# Tuning a nanobody against bacterial acylphosphatase

Target, bacterial acylphosphatase: MTATWQIVVHGLVQGVGFRAACVVEARRIGLAGWVRNRRDGTVEAIAHGEAEQLLALCEWMRQGPPGAQVSSCDVDRTWVAELPLKGFEQRASI

Starting nanobody, numbered sequentially along the chain: DVQLQESGGGLVQAGGSLRLSCAASGSIKKLFIVGWWRQAPGKEREFVARIEDSSKIYLADSVKGRFTISIDSAENTLALQMNRLKPEDTAVYYCFAVNGKFYWGQGTQVTVSS

The two are predicted to dock like this:
């Protein structure tokens, strides 16, 4: 059973290559969606797939790439995609 | 916030058994997902088992038939019973939970000697 989760990591997570690394990892796991920086200093991913794949991304994001310091990881399991998600890409910051 | 604390790791001979426990600071039955990951030296983290909605059990293929996951409501703990342990099961085992946030523990070492 597939789902779409919003995952938001807090901490020292911007300016450390987080988004680029997240795209690579999410594609390896097989998730659809996207990742972006937010103006509040967080990194936000929207990911669609099986629960096991989504949990794998959460586990990766709690560690992040070298140089990241993740303090917390919010997960919204009720998030609804506006459009069908295909592939995994970096999106413009907001 | 939920605090998670693993216990029960140790050294065991191949073919033996161990039981891991994960204590949670809040009601474990109210967590959407609770489960176990593991990481062996030099390897990527590997999913082991989870319980969704206090009832739906999922096990990795590598542990099916050997590992059992359960919630002890009276003790408010998540348990992982590991039987017929193999050297390949050697890893740090991490408790995790999802409920508005992704929570993780510090890990407990399991070492299986041949």

All structures and binding effects here are computed rather than measured.

## The CDR loops and the target's surface

What is the expected binding outcome of the nanobody mutation F32D? Probably improved binding. In CDR1, F32 lies against R77, a loop residue of the target. Aspartate keeps that contact and adds a salt bridge, which suggests that the arginine prefers a polar partner to a phenyl ring. Elsewhere, the binder's I33 and V98 now reach R77, and its R50 meets the target's L55. This variant becomes the parent, the design on which further mutations are made.

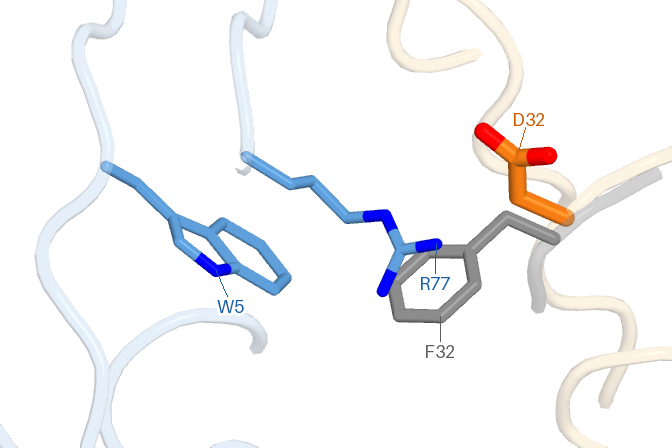
F32D with target residues W5 and R77, showing the old side chain in gray, the new one in orange and the target's residues in blue. Each close-up shows one of several predicted models, with close polar atoms joined by dashes; only those that persist from model to model count as bonds in the text.

Does the K101H variant represent an improvement in binding to the target? No, a large regression is predicted. In CDR3, K101 rests against the target's C73 and forms a salt bridge with its D74. Histidine offers only a hydrogen bond to D74. Being shorter and mostly uncharged, it is probably a poor substitute for lysine beside this acidic strand residue. The parent keeps K101.

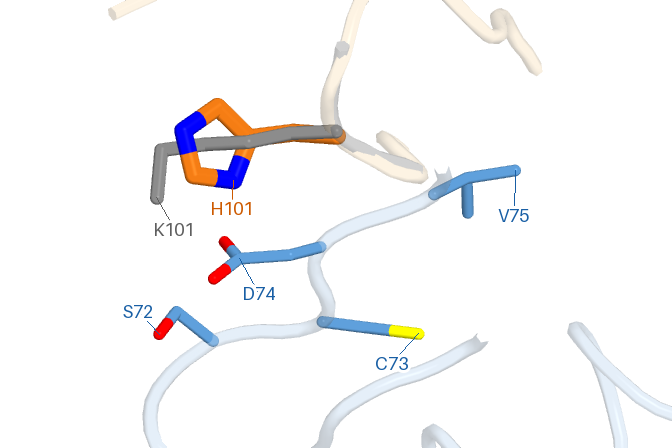
K101H with target residues S72, C73, D74 and V75.

Does D53G sacrifice binding strength? No, predicted strength is about the same. D53, in CDR2, only grazes the target's R77, and glycine makes no lasting contact with the target, so there seems to be little to lose by removing the side chain. With no clear gain either, the parent keeps D53.

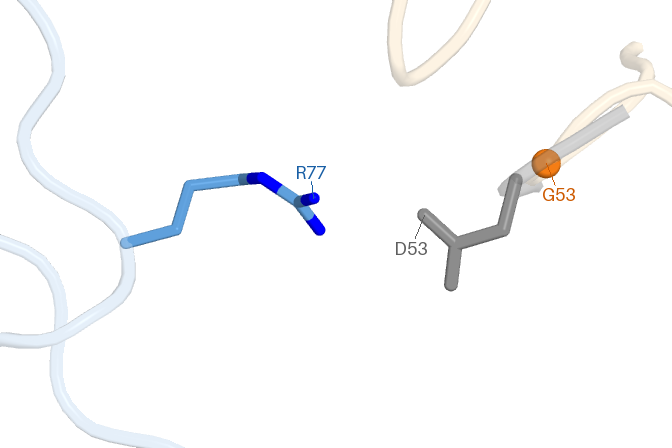
D53G with target residue R77.

How does F102Y affect the affinity of the binder for the target? Predicted affinity increases. In CDR3, F102 nestles against the target's helix residues C58, E59 and R62 and its strand residue C73, with which it also shares a backbone hydrogen bond. Tyrosine preserves all of this and adds a hydrogen bond to E59. The likely benefit is that its hydroxyl finds a polar partner while the ring still fills the same space. This variant, carrying F32D and F102Y, becomes the parent.

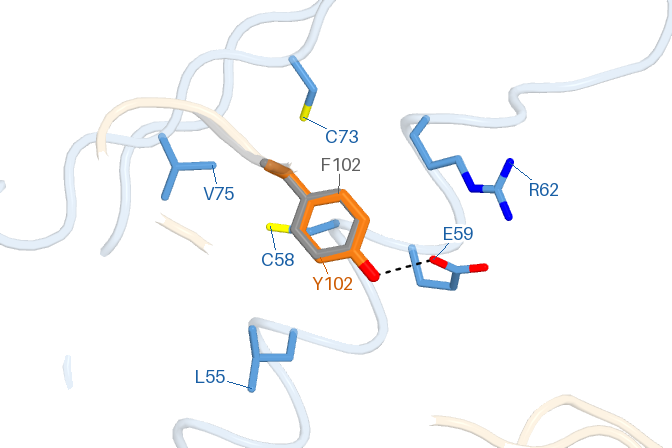
F102Y with target residues L55, C58, E59, R62, C73 and V75.

Would D53H hurt how this binder sticks to the target? No, it is expected to have no real effect. Like aspartate, histidine merely brushes the target's R77. An acid, a glycine and an imidazole ring all fare about equally here, which suggests that position 53 contributes little to the interface. The parent is unchanged.

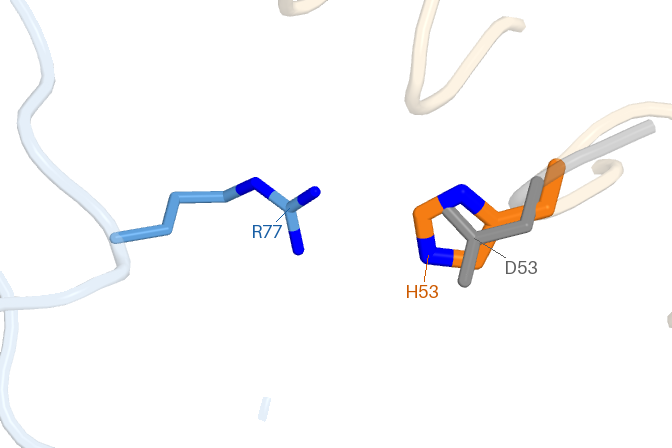
D53H with target residue R77.

Is binding impaired by I33W? Yes, it is predicted to be severely impaired. The parent's I33, in CDR1, fits against the target's W5, L55 and R77, where a strand, a helix and a loop come together. With tryptophan, the binder shifts to a different pose, W33 has no stable contact with the target, and framework residue F47 loses its contact with the target's E52. The indole is probably too bulky for the space that isoleucine occupies. I33 stays.

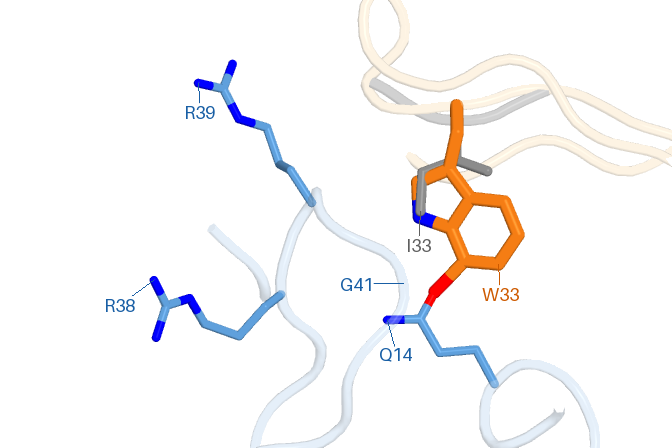
I33W, with the old binder laid onto the new pose, and target residues Q14, R38, R39 and G41.

What binding outcome should we expect from G100P? Probably greatly diminished binding. The backbone of G100, in CDR3, hydrogen-bonds to that of the target's V75, and this bond survives with proline. The change appears next door: the binder's K101 still touches the target's D74 but loses its salt bridge to it. Proline's rigid ring may restrict the loop enough to misplace the lysine, a reading consistent with K101H, which loses the same bridge. The parent retains G100.

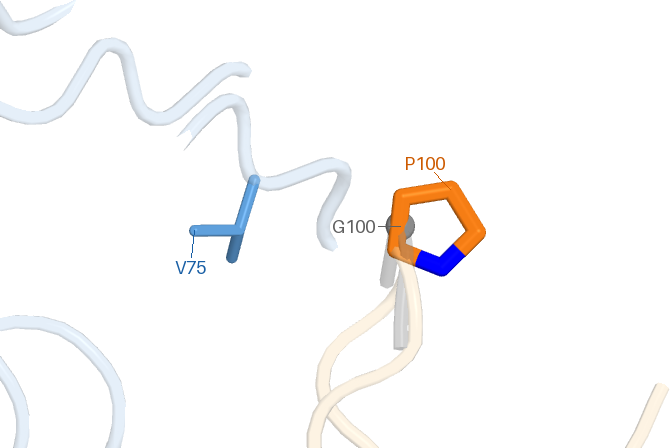
G100P with target residue V75.

## Around the target's L55 and R77

Is the F96L variant an improvement in binding? No, it is a major regression in the prediction. F96, in CDR3, presses against L55 on the target's helix. With leucine, the binder cannot be placed reliably on the target, so there are no new contacts to compare. Leucine is still hydrophobic, so the size or flat shape of the ring may be what matters. F96 stays.

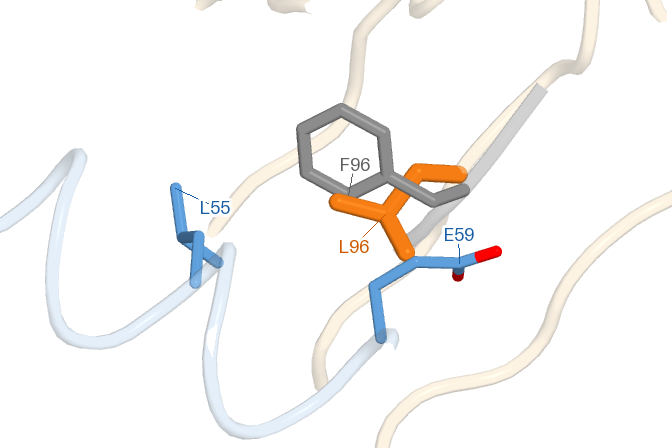
F96L laid onto the parent's pose, with target residues L55 and E59.

Does R50W sacrifice binding strength? Yes, predicted strength falls. In CDR2, R50 forms a salt bridge with the target's E52 and lies against its L55. Tryptophan spreads across the target's A51, E52 and L55 but cannot pair with the glutamate's charge. The binder's own E52 gains a salt bridge with the target's R77, yet neither this nor the broader packing seems to make up for the lost arginine. The parent keeps R50.

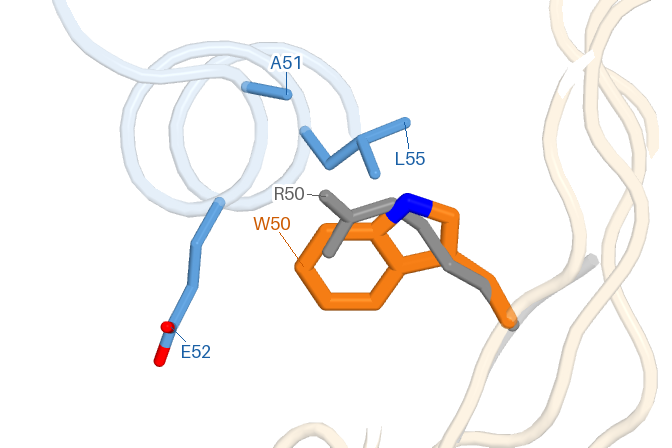
R50W with target residues A51, E52 and L55.

What effect does D32N have on affinity for the target? There is no discernible effect on computed affinity. Asparagine stays against the target's R77 and replaces the salt bridge with a hydrogen bond, while the binder's I33 loses touch with R77. Taken with F32D, this suggests that position 32 benefits from a polar interaction with the arginine and does not need a full negative charge. D32 remains in the parent.

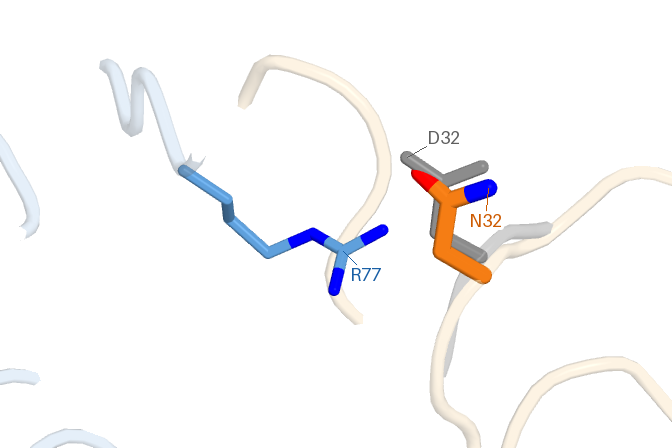
D32N with target residue R77.

Would F96Y hurt the binder's hold on the target? Yes, it is predicted to hurt. Tyrosine sits against the target's L55 just as phenylalanine does, so the contacts do not explain the loss. One possibility is that the hydroxyl is costly to bury beside a leucine, whereas the same substitution at position 102 finds a hydrogen-bond partner. The parent again keeps F96.

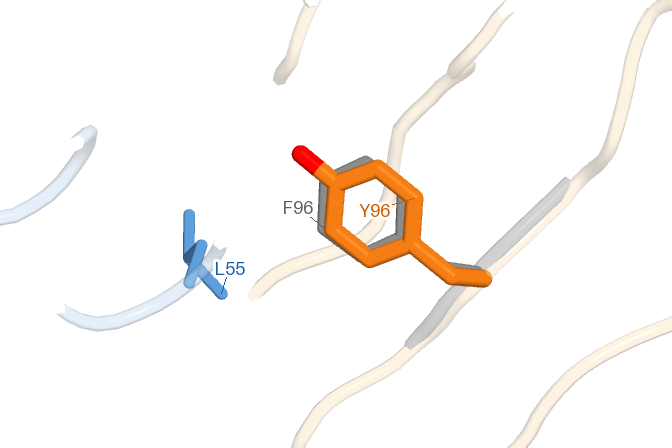
F96Y with target residue L55.

## Along the target's helix, from A51 to R62

Is binding impaired by Y102N? Yes, modelled binding is heavily impaired. Y102 touches the target's C58, E59, R62 and C73, with hydrogen bonds to E59 and to the backbone of C73. The asparagine variant yields no trustworthy model of the complex. Since both phenylalanine and tyrosine are accommodated here, the aromatic ring probably supplies packing that a small polar group cannot replace. Y102 stays.

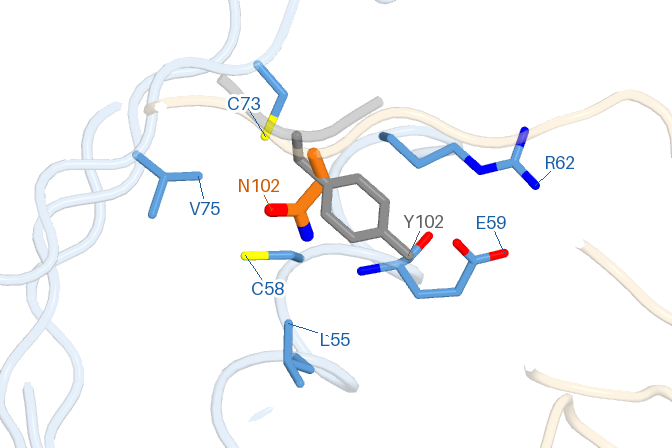
Y102N laid onto the parent's pose, with target residues L55, C58, E59, R62, C73 and V75.

What is the expected binding outcome of R50D? Probably much weaker binding. The mutation removes the arginine that pairs with the target's E52 and reaches its L55, and the variant's position on the target becomes uncertain. In the parent's pose, a short acidic side chain would face that glutamate, so both repulsion and lost packing are plausible causes. The mutation is not carried forward.

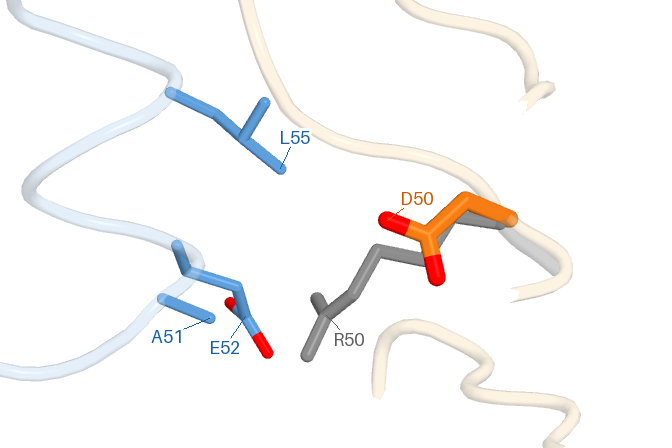
R50D laid onto the parent's pose, with target residues A51, E52 and L55.

Does E52D, in the binder's CDR2, represent an improvement in binding? No, the prediction is a large regression. In the parent, this glutamate only skims the target's A51. Aspartate keeps the charge and is just one methylene shorter, yet no dependable bound arrangement emerges. The parent's faint contact does not account for so large an effect. The binder keeps E52.

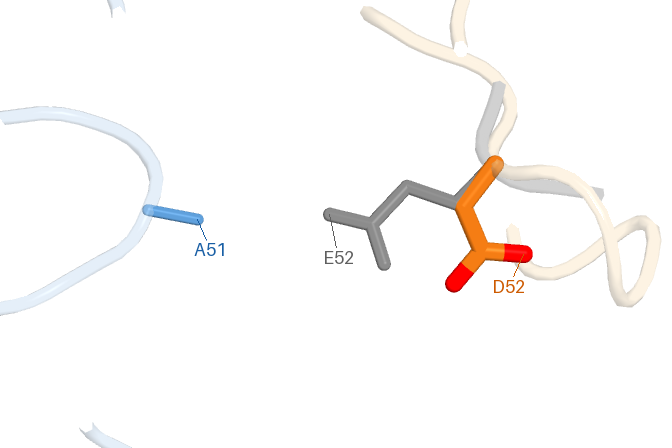
Binder mutation E52D laid onto the parent's pose, with target residue A51.

Does R50L give up binding strength? Yes, a great deal of predicted strength is lost. Leucine cannot make arginine's salt bridge with the target's E52, and it scarcely reaches L55. The binder's E52 and D53 gain salt bridges with the target's R77, but the variant is not rescued. Together, the mutations at position 50 suggest that both positive charge and reach matter, with tryptophan's broad packing perhaps softening its loss. R50 stays.

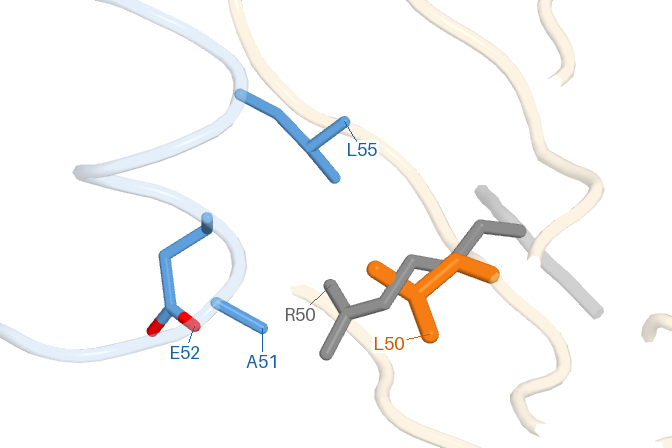
R50L with target residues A51, E52 and L55.

How does the binder mutation E52F affect affinity? Predicted affinity decreases sharply. A bulky, nonpolar ring replaces the glutamate that lightly touches the target's A51, and the complex can no longer be modelled with confidence. As with E52D, the contacts offer no explanation. Glutamate may help to shape CDR2 or to position its neighbours, but that is conjecture. The parent is unchanged.

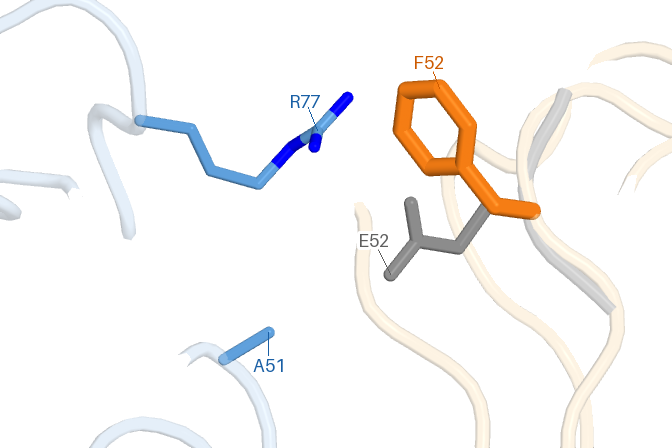
Binder mutation E52F laid onto the parent's pose, with target residues A51 and R77.

## The whole interface

The best design carries F32D and F102Y. It is predicted to bind far better than the starting nanobody, and its interface is modelled with confidence.

Final nanobody: DVQLQESGGGLVQAGGSLRLSCAASGSIKKLDIVGWWRQAPGKEREFVARIEDSSKIYLADSVKGRFTISIDSAENTLALQMNRLKPEDTAVYYCFAVNGKYYWGQGTQVTVSS

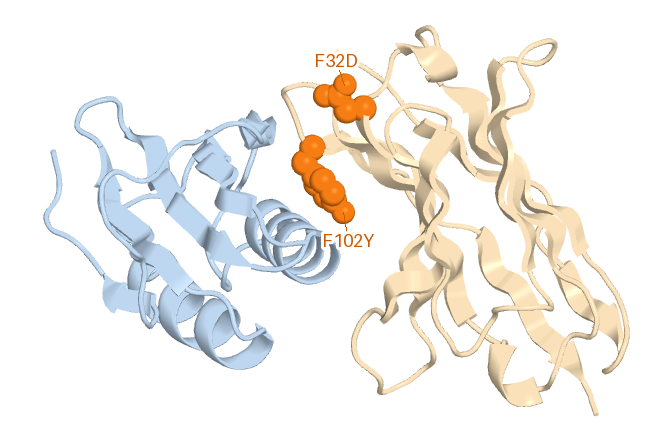
The whole final complex, with the target in pale blue, the binder in pale orange and the side chains changed by F32D and F102Y as orange spheres.

The predictions favor a binder that covers the target's helix around L55 and the neighbouring strands with closely fitting side chains. That means a moderately sized hydrophobic residue at position 33, as isoleucine provides, phenylalanine at 96, and an aromatic ring at 102, preferably tyrosine for its hydrogen bond to the target's E59. The binder's G100 and Y102 also tie CDR3 to the target's backbone at V75 and C73. Its W37, R45, F47, V98 and W104 make further contacts, though no variant tests them.

Around that packing, the predictions favor a partner for the target's charged residues: aspartate or asparagine at binder position 32 for R77, arginine at 50 for the target's E52, and lysine at 101 for D74. Position 53 tolerates the changes tried, whereas the binder's E52 is best left alone despite its slight contact. The changes to avoid are tryptophan's bulk at 33, proline at 100, leucine or tyrosine at 96, loss of the ring at 102, and loss of the long, positive side chain at 50 or 101.